A phenylalanine sits on the surface of one of the target's helices, with isoleucines and acidic side chains for neighbours. The target is the cellobiose-specific IIA component of a PTS system from Carnobacteriaceae.

Target sequence: MEDLETIIFDIIIHSGNARALAYDALEKARSGEYKEIDRLMNECKEEMTLAHNTQTKLVQDEVRGEDVKISLLLIHAQDQLMTSMTEQTLIQQMIEMQKEINTLRE

Starting design, an 89-residue minibinder: NNGASAADLTPEELAKLRALFEKMVEAVEVHLKNGLNKIALLIMKEIKQKARDTGVADLPEFQELEARANRLRRAAGVSEEAYQRVLAQ

A model of the two together, with the target as the first chain:
Amino acid sequence: MEDLETIIFDIIIHSGNARALAYDALEKARSGEYKEIDRLMNECKEEMTLAHNTQTKLVQDEVRGEDVKISLLLIHAQDQLMTSMTEQTLIQQMIEMQKEINTLRE
Amino acid sequence: NNGASAADLTPEELAKLRALFEKMVEAVEVHLKNGLNKIALLIMKEIKQKARDTGVADLPEFQELEARANRLRRAAGVSEEAYQRVLAQ
């Protein structure tokens, strides 16, 4: 079985990648590079899926009776996952707002 | 300290340890990209401590991983002084 530290860092990495991709997409919206937005947000979604699947597996292992040590790093991984998911949703709305702003300023 | 030596690790154990350290360095990069500098530095401290605890601190491949983390820190504009303060805690 994969050790807990590896699982924790996988959640952190995928959540953080997803967040970074979403913010990169927002910057592309400012520059009008709209095709890049679709690529970046698709990659963000893929990373978020990986982070979520990893977290789901950890919860399933705990329910089946495997000992899962609670640590500040595990809590941090949870915080990163949840905040990344929220930021992805908000950034998608911000991108649409930026597109409207760009149209008005032409 | 567990008193471990790299000579006591099987090739399989060493490969898994290298893979973990590579993930830790990637986590440093991700935190720096997201502006979470203090957490990135804490992970860097843990990389150093874990390399000592597992007996691989003097192996060139693990020294290179630590050096890569430092290059990422510098590229992100996080000072050596900030890192040394975290190490001193």

Every structure here is predicted, and every verdict on binding is computed from those structures rather than measured. Each trial makes one or more substitutions in the running best binder, which at first is the starting design.

## Trial 1: K50→R

The binder's K50, on helix 2, forms a salt bridge with the target's E5. What happens when K50→R keeps the positive charge but changes its shape?

The substitution is predicted to impair binding severely, and the binder can no longer be placed reliably on the target. Arginine's broader tip may fit less well, so charge alone seems insufficient.

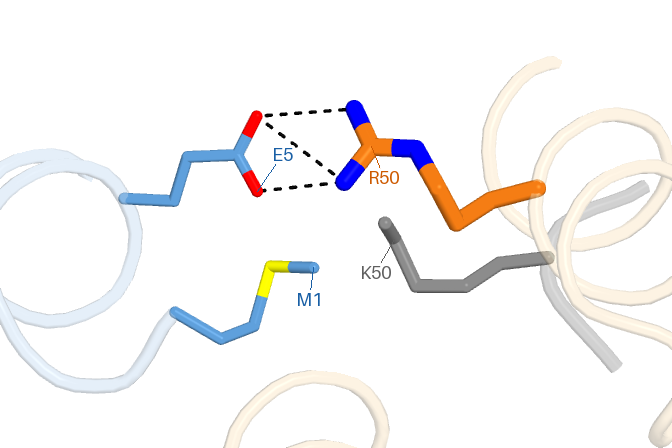
K50→R near target M1 and E5, with the old side chain gray, the new one orange and the target's residues blue. Here and below, any dashes link polar atoms that lie close in one sampled model; the text goes by what most predictions agree on, which may be fewer bonds.

## Trial 2: K23→L/M24→Q

On the binder's helix 1, K23 lies against target T6, D10 and I13, pairing its charge with D10, while M24 rests on target F9. How does K23→L/M24→Q fare?

Together they are predicted to impair binding greatly, leaving no dependable bound arrangement. Leucine cannot form the salt bridge, and glutamine brings a polar group to an aromatic ring. Either could be responsible.

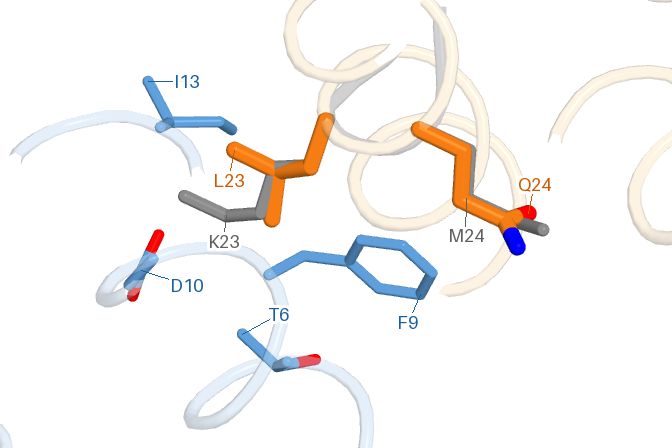
K23→L/M24→Q overlaid on the earlier pose, with target T6, F9, D10 and I13.

## Trial 3: A27→I/N34→M

The binder's A27 sits against target F9. Its N34 hydrogen-bonds to the backbone of target G16 and touches target R19. What do the larger, nonpolar side chains of A27→I/N34→M do?

They are predicted to impair binding sharply, and the docking becomes uncertain. Isoleucine may crowd the ring, and methionine cannot replace asparagine's hydrogen bond, but the effects cannot be separated.

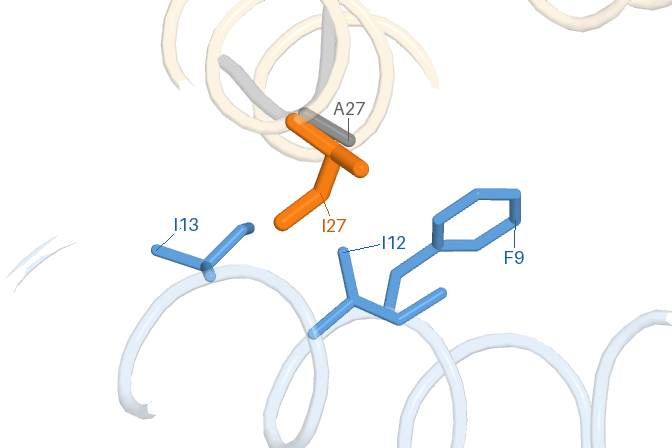
A27→I overlaid on the earlier pose, with target F9, I12 and I13.

## Trial 4: K23→Y

What if K23→Y puts an aromatic ring where the binder's lysine meets target T6, D10 and I13?

Tyrosine is predicted to impair binding by a wide margin, with no trustworthy placement of the binder. A likely cause is the loss of the positive charge facing D10.

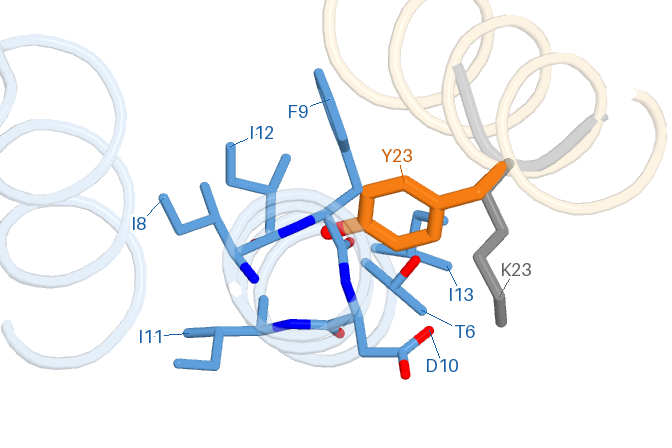
K23→Y overlaid on the earlier pose, with target residues including T6, F9, D10 and I13.

## Trial 5: K23→R

K23→R keeps a positive side chain where the binder forms its salt bridge with target D10. How does arginine compare with lysine?

It is predicted to impair binding, though less than tyrosine, and the bound arrangement is again uncertain. The charge probably counts for something, while lysine's slimmer shape may also matter.

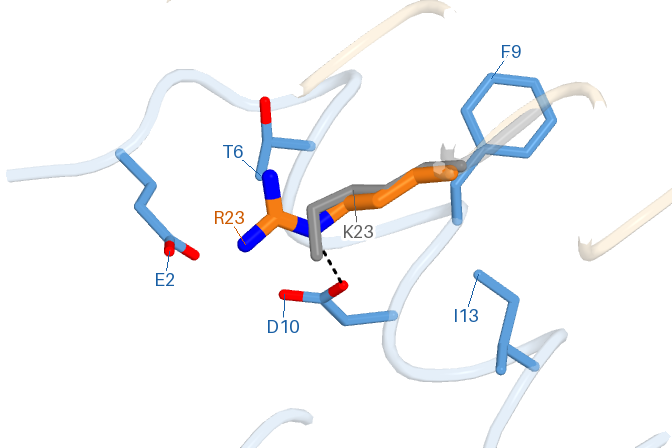
K23→R with target E2, T6, F9, D10 and I13.

## Trial 6: Y83→I

The binder's Y83, on helix 4, makes no consistent contact with the target. What is the effect of Y83→I?

This substitution is predicted to impair binding heavily, and no reliable complex emerges. Contacts do not explain it. Tyrosine may support the binder's own fold, or the starting interface may be so marginal that many changes unsettle it.

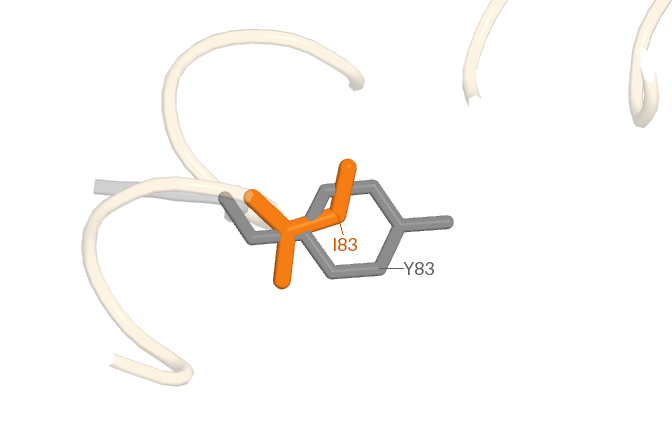
Y83→I, with no target residue near enough to draw.

## Trial 7: M24→I

The binder's M24 leans on target F9. What follows when M24→I offers the ring a different hydrophobic partner?

The exchange is predicted to impair binding greatly, leaving the binder's position unresolved. Shorter and branched near the backbone, isoleucine may lack the reach and flexibility of methionine.

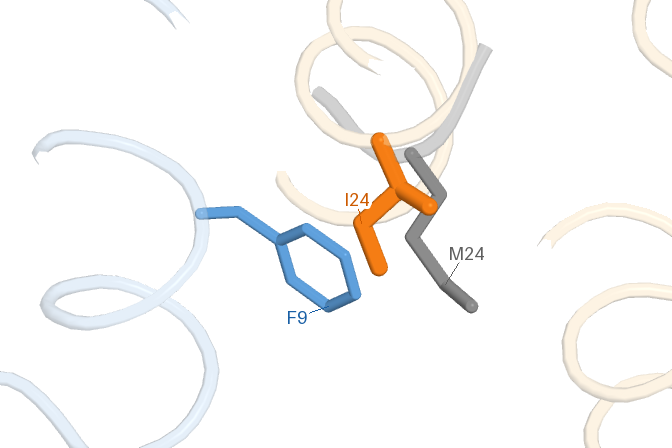
M24→I overlaid on the earlier pose, beside target F9.

## Trial 8: K50→Q

How does the design respond when K50→Q replaces the binder's salt bridge partner for target E5 with a neutral amide?

Glutamine is predicted to impair binding severely, and the complex cannot be modelled with confidence. An amide can donate hydrogen bonds, but presumably cannot match lysine's attraction to a carboxylate.

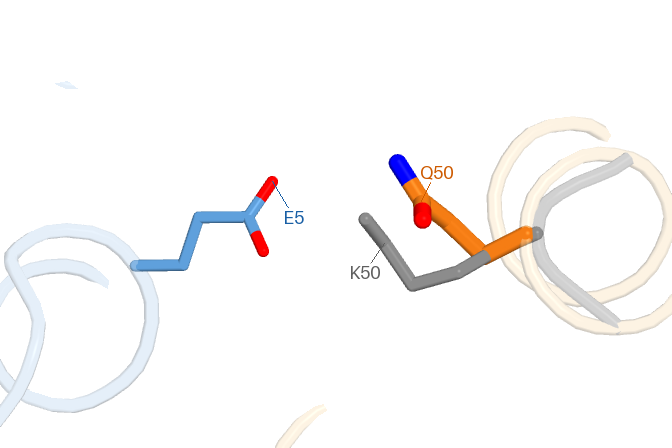
K50→Q overlaid on the earlier pose, beside target E5.

## Trial 9: L20→N/E26→K

Along the binder's helix 1, L20 touches target E5 and E26 lies against target I13. What comes of L20→N/E26→K, which makes the first polar and reverses the charge of the second?

The pair is predicted to impair binding sharply, with no settled docking. Asparagine offers less nonpolar surface than leucine and suits a helix less well, although the charge reversal could equally be at fault.

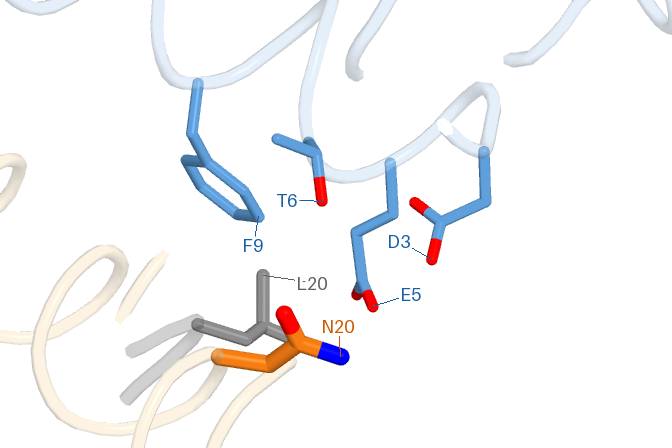
L20→N with target D3, E5, T6 and F9.

## Trial 10: K23→W

The binder's K23 spans target T6, D10 and I13. How does the broad ring system of K23→W serve in its place?

Tryptophan is predicted to impair binding greatly, and the binder finds no convincing position. As with tyrosine, the likely explanation combines added bulk with a missing charge opposite D10.

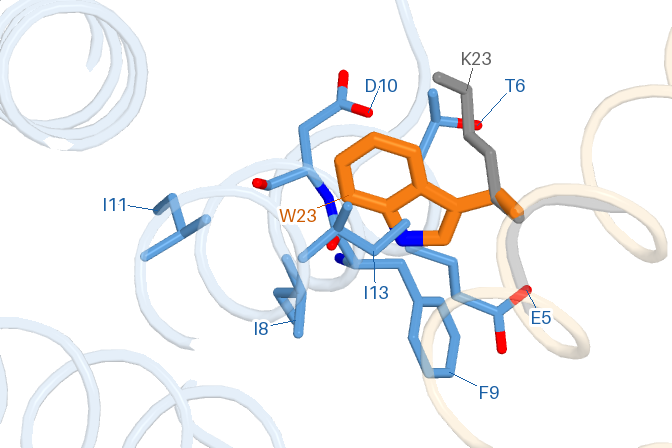
K23→W overlaid on the earlier pose, with target residues including T6, F9, D10 and I13.

## Trial 11: K50→H

What happens to binding when K50→H sets an imidazole ring where the binder's lysine pairs with target E5?

The substitution is predicted to impair it heavily, and the placement is unreliable. Histidine is shorter than lysine and mostly uncharged at neutral pH, so it probably makes a poor partner for E5.

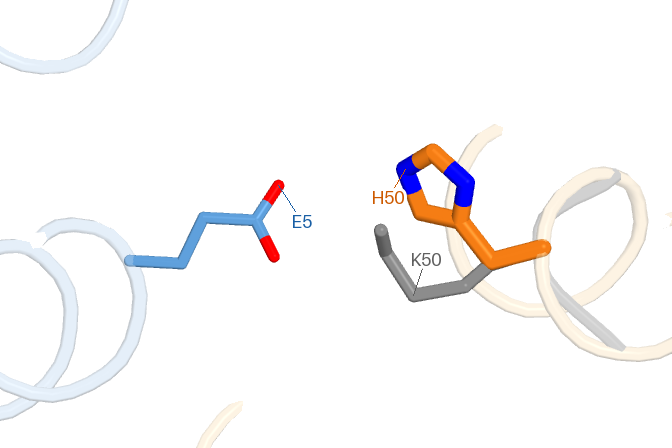
K50→H overlaid on the earlier pose, beside target E5.

## Trial 12: E26→Q/H31→S

The binder's E26 rests on target I13, while its H31 presses against target I12 and H76 and hydrogen-bonds to the latter. What does E26→Q/H31→S bring?

It is predicted to improve binding greatly, and both substitutions enter the running best. The binder's Q26 still lies on I13, its S31 only grazes I12, and its I43 gains contact with target L73.

A small serine may let the helices settle together in a way that outweighs the lost hydrogen bond. Glutamine, meanwhile, removes a negative charge facing a fairly acidic target. Neither substitution is tested alone, so the credit belongs to the pair.

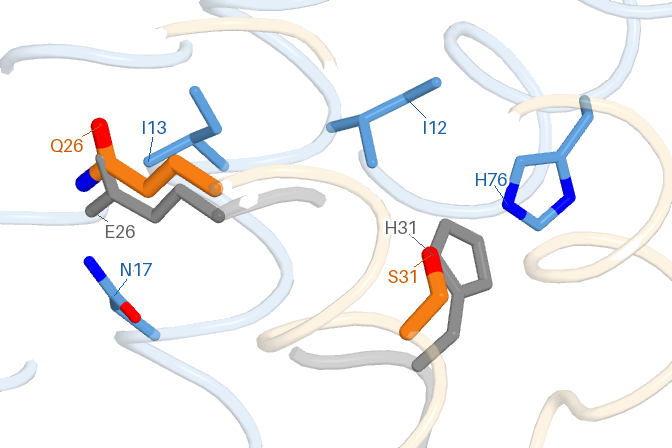
E26→Q/H31→S with target I12, I13, N17 and H76.

## Trial 13: I39→P/K50→R

On helix 2 of the new running best, I39 touches target H76 and K50 pairs with target E5. Where does I39→P/K50→R leave the design?

The combination is predicted to impair binding and is set aside. The binder's P39 still meets H76, R50 keeps the salt bridge, and N34 gains a backbone hydrogen bond with target R19, but I43 loses touch with target L73. Proline may distort the helix, though arginine, unfavorable earlier on its own, may contribute.

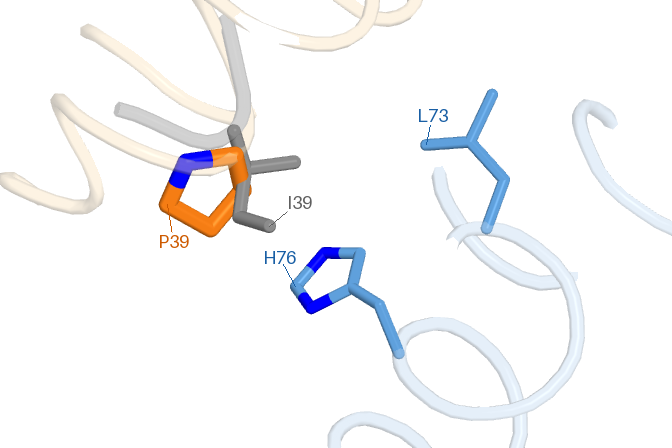
I39→P with target L73 and H76.

## Trial 14: Q26→M/I43→M

The binder's Q26 contacts target I13, and its I43 contacts target F9 and L73. How do the flexible methionines of Q26→M/I43→M suit these nonpolar neighbours?

They are predicted to impair binding severely, and a well-defined complex is lost. The compact branch of isoleucine may fit F9 and L73 better, or position 26 may favor a polar tip. This trial cannot tell which.

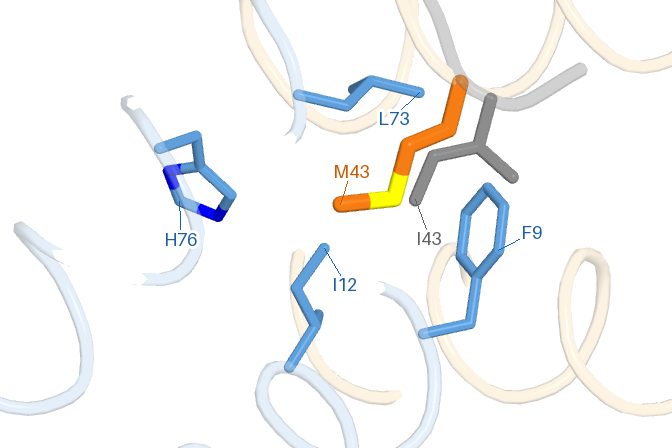
I43→M with target F9, I12, L73 and H76.

## Trial 15: E46→Y

The binder's E46, on helix 2, sits close to the like charge of target E5. What results from E46→Y?

Tyrosine is predicted to impair binding. It hydrogen-bonds to E5 and lies against target E5 and F9, yet the binder's I43 parts from target L73. The ring may nudge helix 2 out of position, costing more than its new contacts supply.

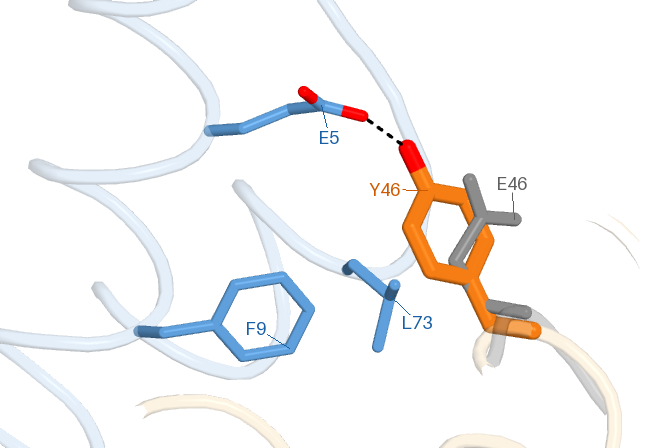
E46→Y with target E5, F9 and L73.

## Trial 16: L20→M

In the running best, L20 touches target E5 and F9. What does the longer, unbranched side chain of L20→M do?

It is predicted to leave binding about the same, so leucine stays. The binder's M20 keeps those contacts and adds target T6, its K23 reaches target F9, and its E46 is no longer close to target E5. The position appears to accept either nonpolar side chain, with no clear benefit from the extra contact.

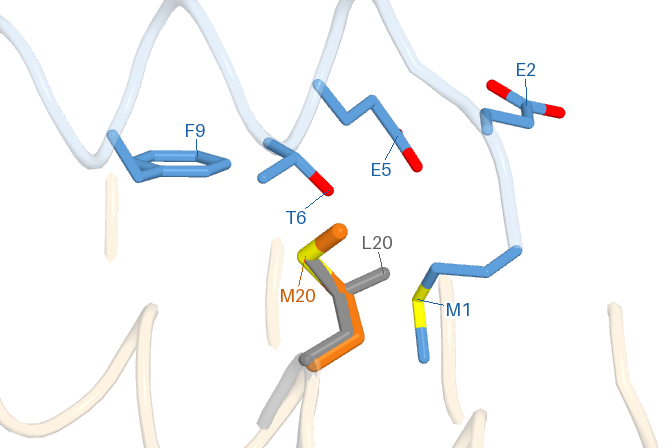
L20→M with target M1, E2, E5, T6 and F9.

## Trial 17: I39→S/K50→N

The binder's I39 lies on target H76, and its K50 bridges to target E5. How do the small polar residues of I39→S/K50→N compare?

They are predicted to impair binding by a large margin, and the docking is left in doubt. Helix 2 plausibly suffers from losing nonpolar surface at one end, a charge pair further along, or both.

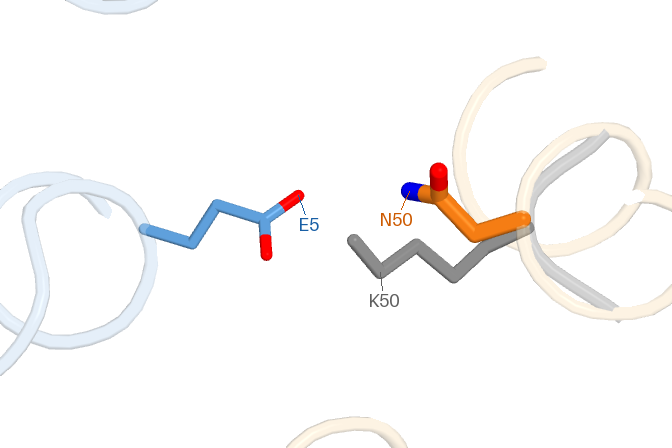
K50→N overlaid on the earlier pose, beside target E5.

## Trial 18: V30→M

The binder's V30, on helix 1, nestles against target I13 and G16. What happens when V30→M lengthens it?

Methionine is predicted to impair binding sharply. It touches target N17 instead, and the binder's L20 loses contact with target E5. Glycine leaves a shallow hollow on a helix, which valine probably fills and methionine overshoots.

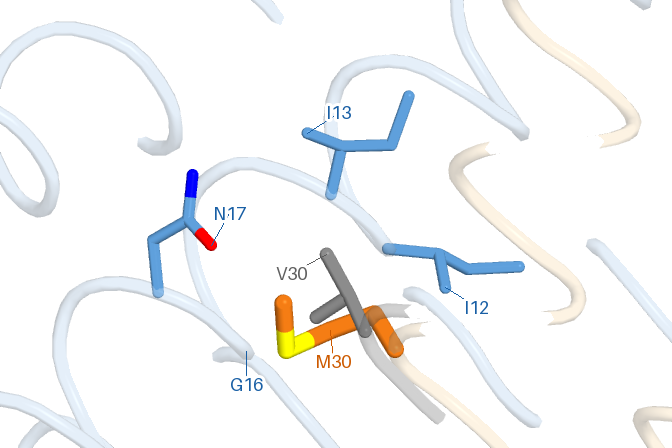
V30→M with target I12, I13, G16 and N17.

## Trial 19: L36→D

From a loop of the binder, L36 only brushes target H76 and Q80. What difference does the negative charge of L36→D make?

Aspartate is predicted to improve binding and joins the running best. It skims H76 and Q80 just as lightly, so contacts do not account for the gain. It may suit a loop better than leucine, or help stabilize the start of helix 2.

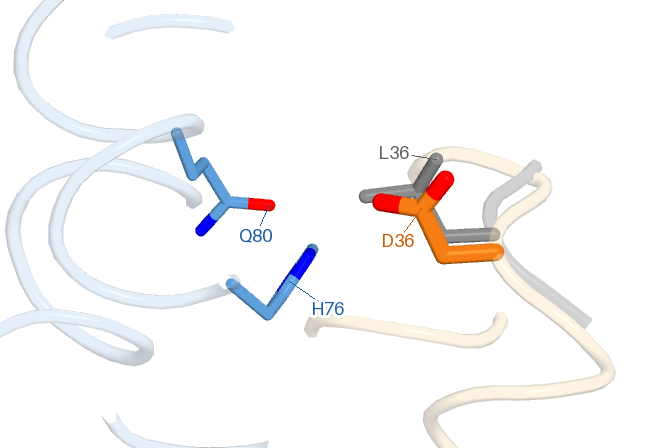
L36→D with target H76 and Q80.

## What the target wants

The best design overall carries E26→Q/H31→S/L36→D, which together are predicted to improve binding greatly over the start.

Final sequence: NNGASAADLTPEELAKLRALFEKMVQAVEVSLKNGDNKIALLIMKEIKQKARDTGVADLPEFQELEARANRLRRAAGVSEEAYQRVLAQ

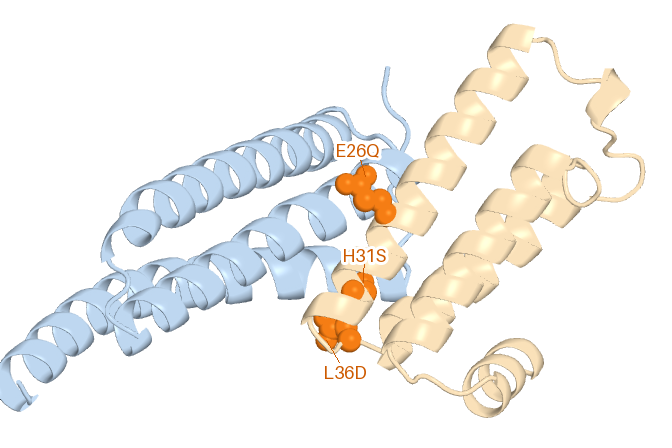
The whole final complex, with the target pale blue, the binder pale orange and the side chains of E26→Q/H31→S/L36→D as orange spheres.

The predictions favor a nonpolar cluster around target F9, built from the binder's L20, M24, A27 and I43. Position 20 also accepts methionine, whereas position 24 prefers methionine to isoleucine. Nearby, the binder's L42 and I43 cover target L73, its I39 meets target H76, and its compact V30 fits against target I13 and G16.

Around this core, the predictions favor lysines at binder positions 23 and 50, paired with target D10 and E5 respectively. At the far end of helix 1, the binder's N34 hydrogen-bonds to target R19 and the backbone of target G16, while its K33 rests on target A20. Neutral glutamine at 26 together with small serine at 31 is preferred, as is aspartate at loop position 36.

The changes to avoid, on these predictions, are replacing either salt-bridging lysine, even with arginine, and adding bulk at binder positions 30 or 46. Proline or serine at 39 and methionine at 43 are suspect, though tested only in pairs. Even the binder's Y83, away from the interface, appears worth keeping.